Side-chain swaps in a minibinder against a Bacillota epimerase

The target is an epimerase from Bacillota.

Target sequence: MDNYLEEFGKIFIKEVRDRTIDVFDRKTQGLMKSKESQLLFERVNKLNDEQKSLISDIIPQIVDLSIHNMLCLFEEHDEFQIIVGGENIADISDGLSGELYTSDGWIEKFSEQRY

Starting binder sequence: LSLLVTGFTHESLIYFLAFAREVRKKRYPKVKLKRFMARDKDGRPAIRISPMDLGGASPERVAEIIEDVYAEAKRRLLYLLSQ

Backbone model:
């Protein structure tokens, strides 16, 4: 089984989706050192628990729409290719933009973050 | 053979694509369909579909398979949206 598509999906979810959510969680919790991160934390820290929960819910939604749009890009533009094991993953997949969601999608299968 | 499917919002397109992949993989594992992101005449999201691998099926049979996959995917989408 040359499952280069699954290999990419696992790494992509871990290194892009989960990492980005973790970074933004750390930013909103005051755990990042830059001046800009601390200024963001000061604003977030003034919010009540419901408002903080809304921010926490929105973060993965932005990330997921962004990575979905990236996958659409590689479907729409042949001049850009993701090659794994000598194979263009857009040629292995039925459609990269449909790989993320539902019970057989990459997010359900591979993510350790909320969705 | 190519088919243009229209009538999506951005969000409904995302779920439709995932359902279509699931139905094709489960019901027709030997047939490969290539999906291309497209736009309708008004610039709204659409999908163009063409076969990549017939899996030994005739072109007429593959056309039936495409219709079945997309009818079932639409049924699942409408169920999701009704909740």
């Amino acid at each position: 089984m040359d499952n280069y598509l699954e290999e990419f999906g696992k790494i992509f979810i871990k290194e892009v989706r989960d990492r980005t959510i973790d970074v933004f969680d750390r930013k909103t919790q005051g755990l990042m050192k830059s001046k800009e991160s601390q200024l963001l934390f000061e604003r977030v820290n003034k919010l009540n628990d419901e408002q903080k929960s809304l921010i926490s819910d929105i973060i993965p939604q932005i990330v997921d729409l962004s990575i979905h749009n990236m996958l659409c890009l590689f479907e729409e533009h042949d001049e850009f290719q993701i090659i794994v094991g000598g194979e263009n993953i857009a040629d292995i997949s039925d459609g990269l933009s449909g790989e993320l969601y539902t019970s057989d999608g990459w997010i359900e299968k591979f993510s350790e973050q909320r969705y | 053979l190519s088919l243009l499917v229209t009538g999506f919002t951005h969000e409904s397109l995302i779920y439709f694509l995932a359902f279509a992949r699931e139905v094709r993989k489960k019901r027709y594992p030997k047939v490969k369909l290539k999906r291309f992101m497209a736009r309708d005449k008004d610039g709204r999201p659409a999908i163009r579909i063409s076969p990549m691998d017939l899996g030994g099926a005739s072109p007429e049979r593959v056309a039936e398979i495409i219709e079945d996959v997309y009818a079932e995917a639409k049924r699942r989408l409408l169920y999701l949206l009704s909740q």

Every structure and outcome here comes from comparing computed models, and nothing is measured.

1. The variant is K32→L, on strand 2 of the binder. The starting design has no reliable placement on the target, so K32 has no assignable partner. The variant ranks worse and is dropped. It cannot be placed reliably either, which leaves the decline unexplained.

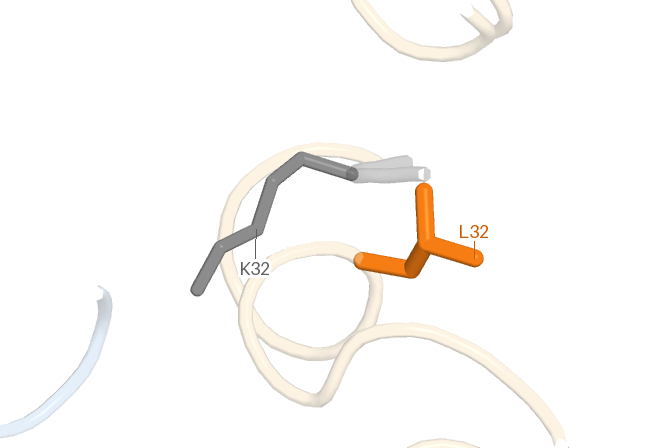
K32→L, with the old binder laid onto the new pose, the old side chain gray and the new one orange; target residues are blue in close-ups, but none is near enough here. In every panel, a dashed line is a polar contact in that particular model; some don't hold up in repeat predictions, and the text doesn't count them.

2. H10→S shortens a side chain on the binder's helix 1, again with no established contacts. The ranking is essentially unchanged, and the starting design stays. The binding geometry remains uncertain with serine.

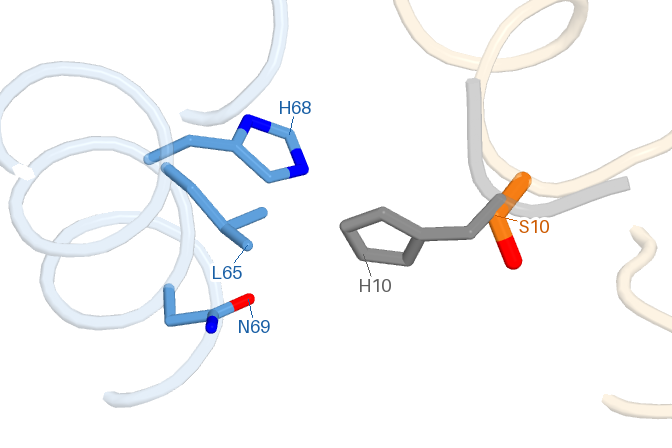
H10→S, with target L65, H68 and N69.

3. F36→K + M37→R replaces two hydrophobic strand 2 residues, neither with a defined partner, by positive ones. Predicted affinity increases sharply, and this becomes the best design so far. The binder now takes a definite pose, with K36 against target E76. Binder R37 forms a salt bridge and a main-chain hydrogen bond to E76, hydrogen-bonds to target N69 and rests on target C72. Positive charge probably suits this acidic patch, although neither swap is tested separately.

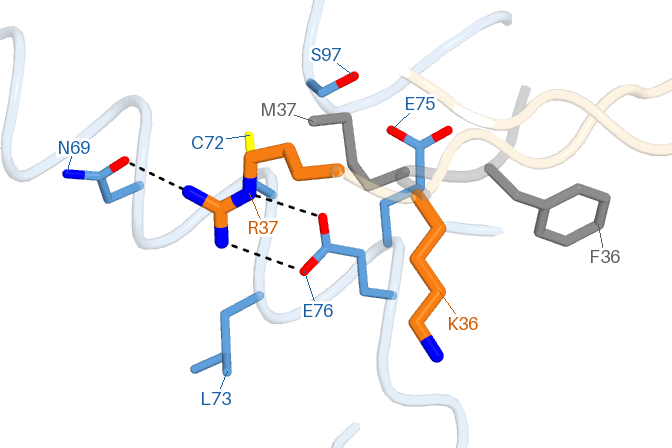
F36→K + M37→R, with target N69, C72, E75 and E76.

4. K25→L + R37→E changes a helix 1 lysine lying against target D94 and the arginine that meets target N69, C72 and E76. The variant is predicted to bind far worse and is discarded. Its pose is no longer dependable. Repulsion between binder E37 and target E76 is a likely cause, though losing K25 may contribute.

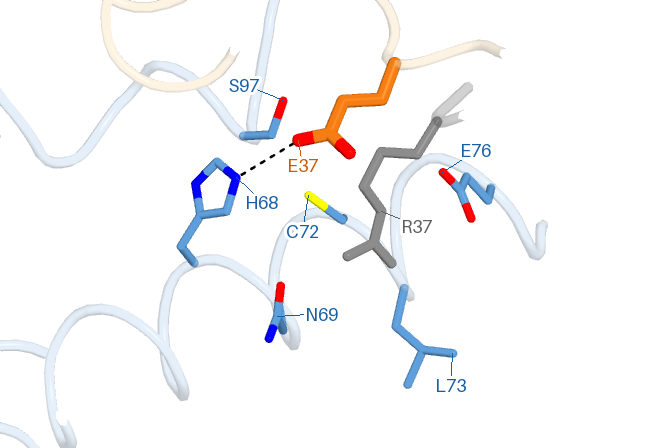
R37→E, with target N69, C72 and E76.

5. In L17→I + K32→R, the helix 1 leucine starts against target S97 and the lysine in a salt bridge with target D94. Predicted affinity holds about level, and neither swap is kept. I17 only grazes target S97 and G98, while R32 hydrogen-bonds to the backbone of target I92. The binder shifts, and its R21 gains polar links to target D94, G98 and T102. These may offset the packing lost by binder Y15, A18 and F19.

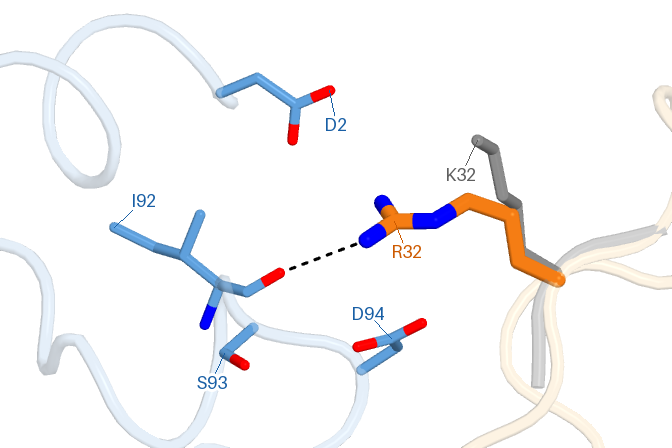
K32→R, with the old binder laid onto the new pose beside target D2, I92, S93 and D94.

6. A38→V enlarges a strand 2 residue that has no persistent contact with the target. The result is expected to be a much weaker binder, so alanine stays. No reliable pose remains. The contacts do not explain this, and any effect of the branched side chain is presumably indirect and dependent on its surroundings.

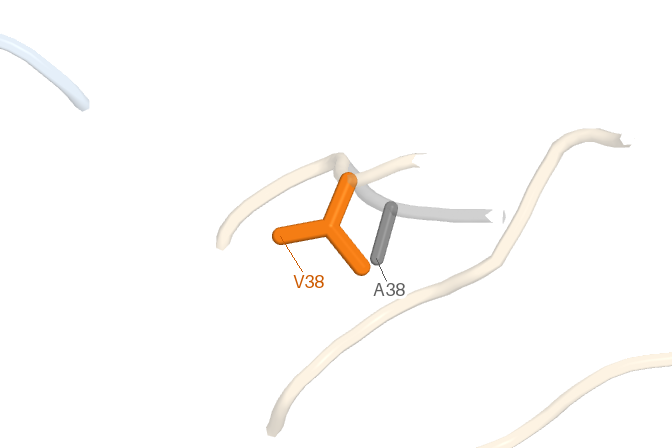
A38→V laid onto the earlier design's pose, with no target residue near enough to draw.

7. A18→W + R21→T alters helix 1. A18 sits against target G98, while R21 lies along target D94, G95 and G98 and pairs with target E99 and D104. Predicted affinity decreases steeply, and the variant is set aside. The binder has no clear placement. Threonine cannot replace arginine's salt bridges, and tryptophan may be too bulky for the alanine's site; either could be responsible.

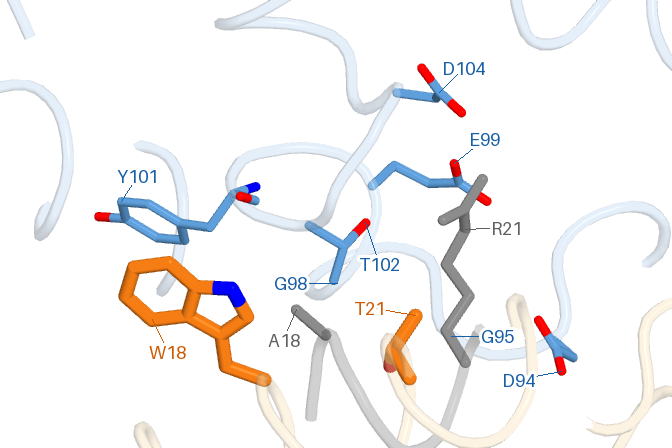
A18→W + R21→T, with target D94, G98, E99 and D104.

8. L17→M + R35→Q changes the leucine on target S97 and a strand 2 arginine. R35 has a salt bridge and a main-chain hydrogen bond to target E75, and also bonds to the backbone of target D94. This variant ranks worse and is not kept. In a shifted pose, M17 skims target G95, S97 and G98, and Q35 bonds backbone to backbone with D94. Binder R21 and K25 gain salt bridges, but these apparently fail to make up for the lost E75 pairing and the lost packing of binder Y15, A18 and F19.

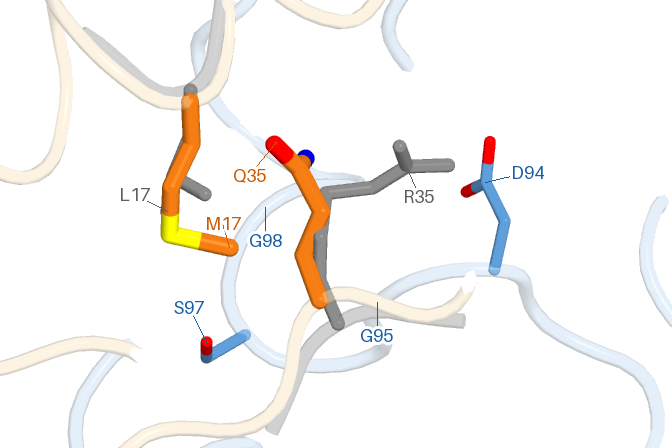
L17→M + R35→Q, with the old binder laid onto the new pose near target D94, G95, S97 and G98.

9. R24→Y replaces a helix 1 arginine that lies against target D94 in a salt bridge. The variant is predicted to bind better and becomes the best design so far. Y24 rests on D94 and hydrogen-bonds to it. The pose moves: binder R21 now pairs with D94, binder K32 pairs with target D2, and binder K34 bonds to the backbone of target A90, while binder Y15, L17 and A18 give up earlier contacts. Tyrosine plausibly keeps hold of D94 while freeing that carboxylate for neighboring positive residues.

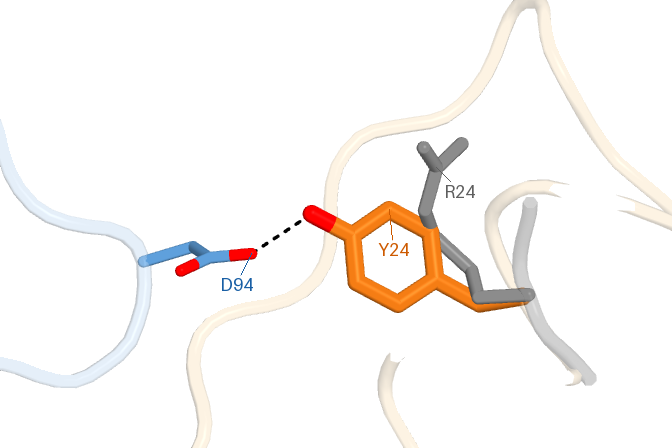
R24→Y, with the old binder laid onto the new pose beside target D94.

10. Y24→F + K34→E edits two binder residues that touch target D94. Y24 hydrogen-bonds to it, and K34, on strand 2, bonds to the backbone of target A90, D91 and S93. The pair ranks far worse and is dropped. No trustworthy pose emerges. Phenylalanine lacks the hydroxyl, and glutamate cannot donate to backbone carbonyls and probably repels D94, so both swaps may cost something.

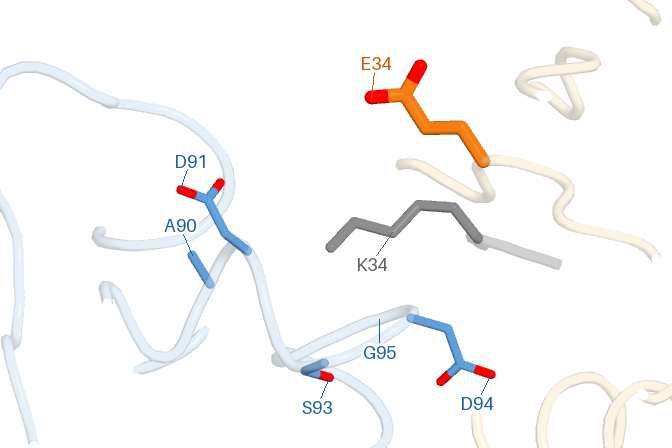
K34→E, with target A90, D91, S93 and D94.

11. Y24→H + R35→S also centers on target D94, which both old residues touch and hydrogen-bond to, with R35 adding a salt bridge. Predicted affinity decreases greatly, and the best design so far stands. H24 still touches D94 but makes no hydrogen bond, and S35 only brushes the target. Helix 1 gains some packing, but binder K32 and R39 lose their salt bridges to target D2 and E76, respectively. The shorter side chains seem unable to sustain the polar network around D94.

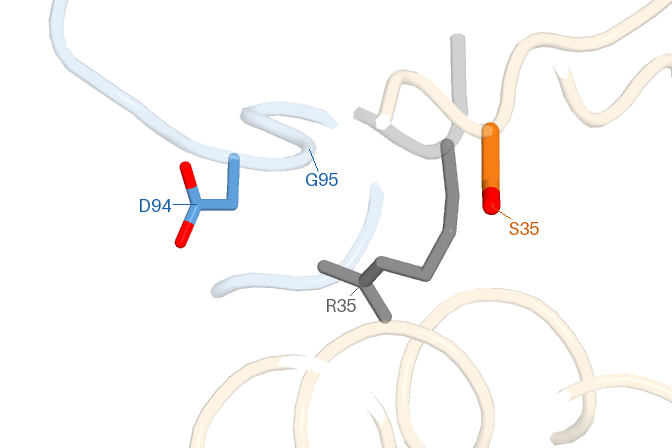
R35→S, with target D94 and G95.

12. In A18→P + R37→M, the alanine rests on target T102, while the arginine touches target C72, bonds through its main chain to target E75 and pairs with target E76. A far weaker binder is expected, and neither swap is retained. P18 still meets T102, and M37 lies against C72, E75 and E76 without the polar links. The salt bridge from binder K32 to target D2 also goes. The missing charge at 37 probably matters, though proline may also strain helix 1.

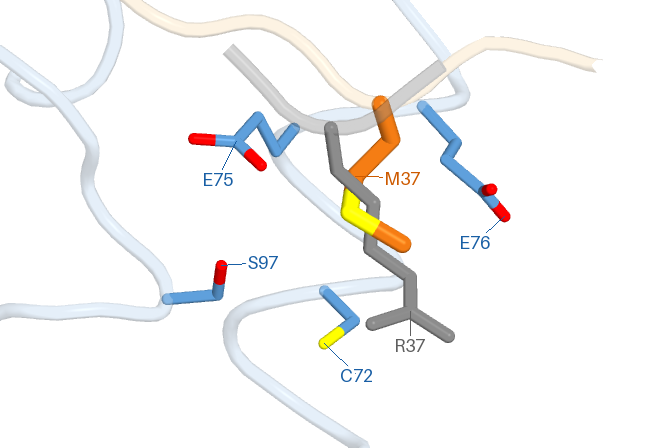
R37→M, with target C72, E75, E76 and S97.

13. K32→D + R37→K changes the binder's salt-bridge partners for target D2 and E76, respectively. The variant is predicted to bind much worse and is rejected. Its placement becomes uncertain. Aspartate facing D2 is the likelier problem, but lysine may also be a poor substitute for arginine's longer reach and broader hydrogen bonding.

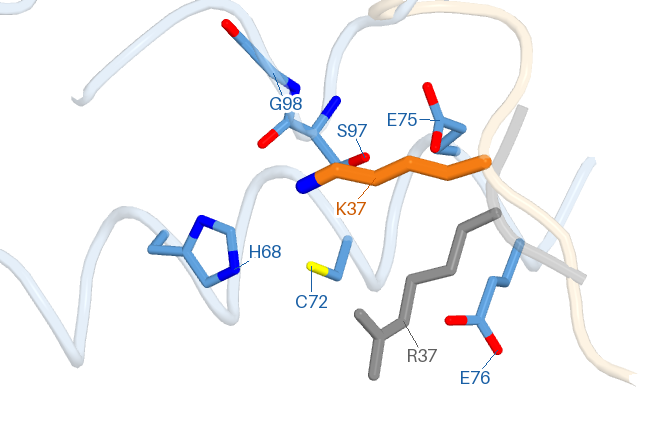
R37→K laid onto the earlier design's pose, with target C72, E75 and E76.

14. L17→N + A38→V replaces the leucine now lying on target G98 and the alanine that still has no lasting target contact. Predicted affinity increases, making this the best design so far. N17 only grazes target S97 and G98, and V38 has no regular partner. Elsewhere, binder H10 gains a hydrogen bond to target N69, binder K32 settles against target D94 and binder K36 pairs with target D78, while binder K34 loses its bond to target D91. The benefit therefore looks indirect. Since A38→V alone ranks far worse in variant 6, its effect seems to depend on context, perhaps on N17 or Y24, and neither swap can take sole credit.

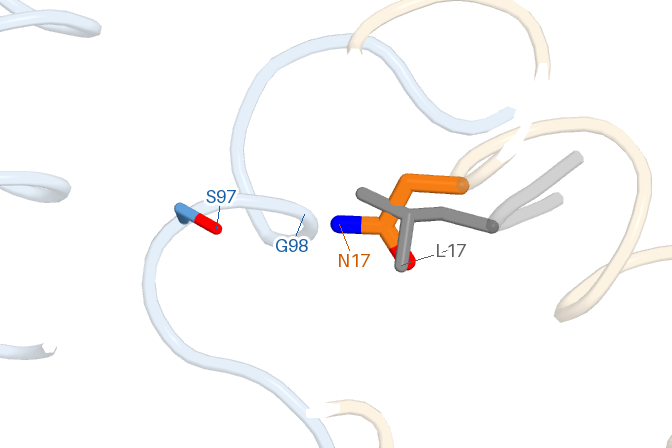
L17→N, with target S97 and G98.

15. E22→R + L33→F changes two marginal contacts: E22 on helix 1 brushes target S103, and L33 on strand 2 brushes target D94. The variant ranks far worse and is discarded. R22 merely skims target T102, S103 and D104, and F33 is still peripheral to D94. Binder R21 loses its T102 contact and D104 salt bridge, and binder K32 comes off D94. The new arginine may compete with R21, or the larger ring may disturb K32.

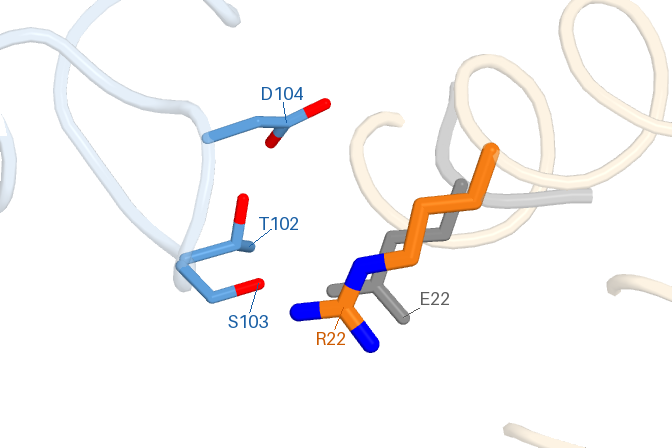
E22→R, with target T102, S103 and D104.

16. K32→R, on its own, replaces the lysine that pairs with target D2 and rests on target D94. Predicted affinity is about the same, and lysine stays. As in variant 5, R32 hydrogen-bonds to the backbone of target I92, which suggests a roughly even trade of polar contacts.

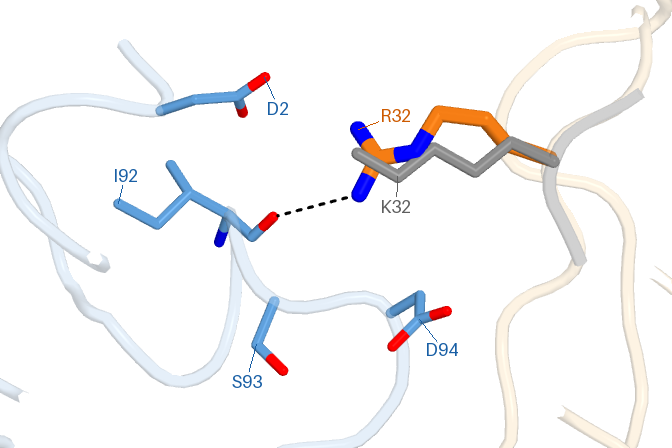
K32→R, with target D2, I92, S93 and D94.

The best design overall is variant 14, which carries L17→N + R24→Y + F36→K + M37→R + A38→V. It ranks far better than the start, and its interface is predicted with confidence.

Final binder sequence: LSLLVTGFTHESLIYFNAFAREVYKKRYPKVKLKRKRVRDKDGRPAIRISPMDLGGASPERVAEIIEDVYAEAKRRLLYLLSQ

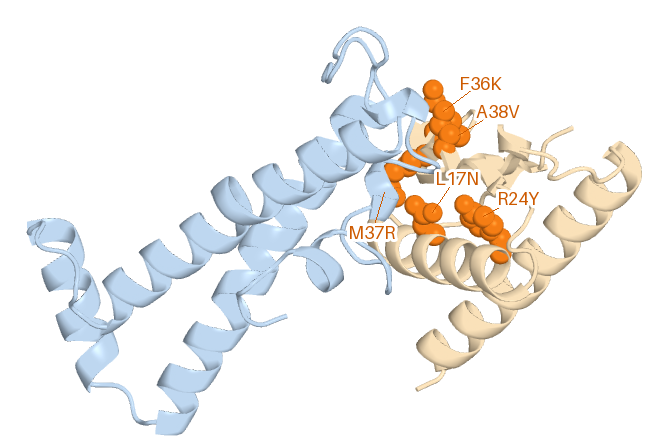
The final complex, with the target pale blue, the binder pale orange and side chains that differ from the start as orange spheres.

The predictions favor a binder that meets this acidic surface with long, positive side chains and hydrogen-bond donors. Target D94, in a loop, is the hub, surrounded by binder R21, Y24, K32, K34, R35 and, from strand 3, M52. Tyrosine is preferred to arginine at 24, lysine at 34 reaches the target backbone, and position 32 accepts lysine or arginine. Binder K36, R37 and R39 cover the patch around target E75, E76 and D78, with arginine the favored choice at 37. On helix 1, R21 pairs with target E99 and D104, K25 joins it at D104, H10 bonds to target N69, and I14 lies against target H68 and Y101.

The predictions disfavor variants with acidic residues at binder positions 32, 34 or 37, neutral replacements for R21, R35 or R37, phenylalanine or histidine at 24, or tryptophan or proline at 18, although all of that evidence comes from paired swaps. Extra positive charge is not favored everywhere, as the variant carrying E22→R suggests. It appears most useful where it reaches a target carboxylate or backbone carbonyl without displacing an existing partner.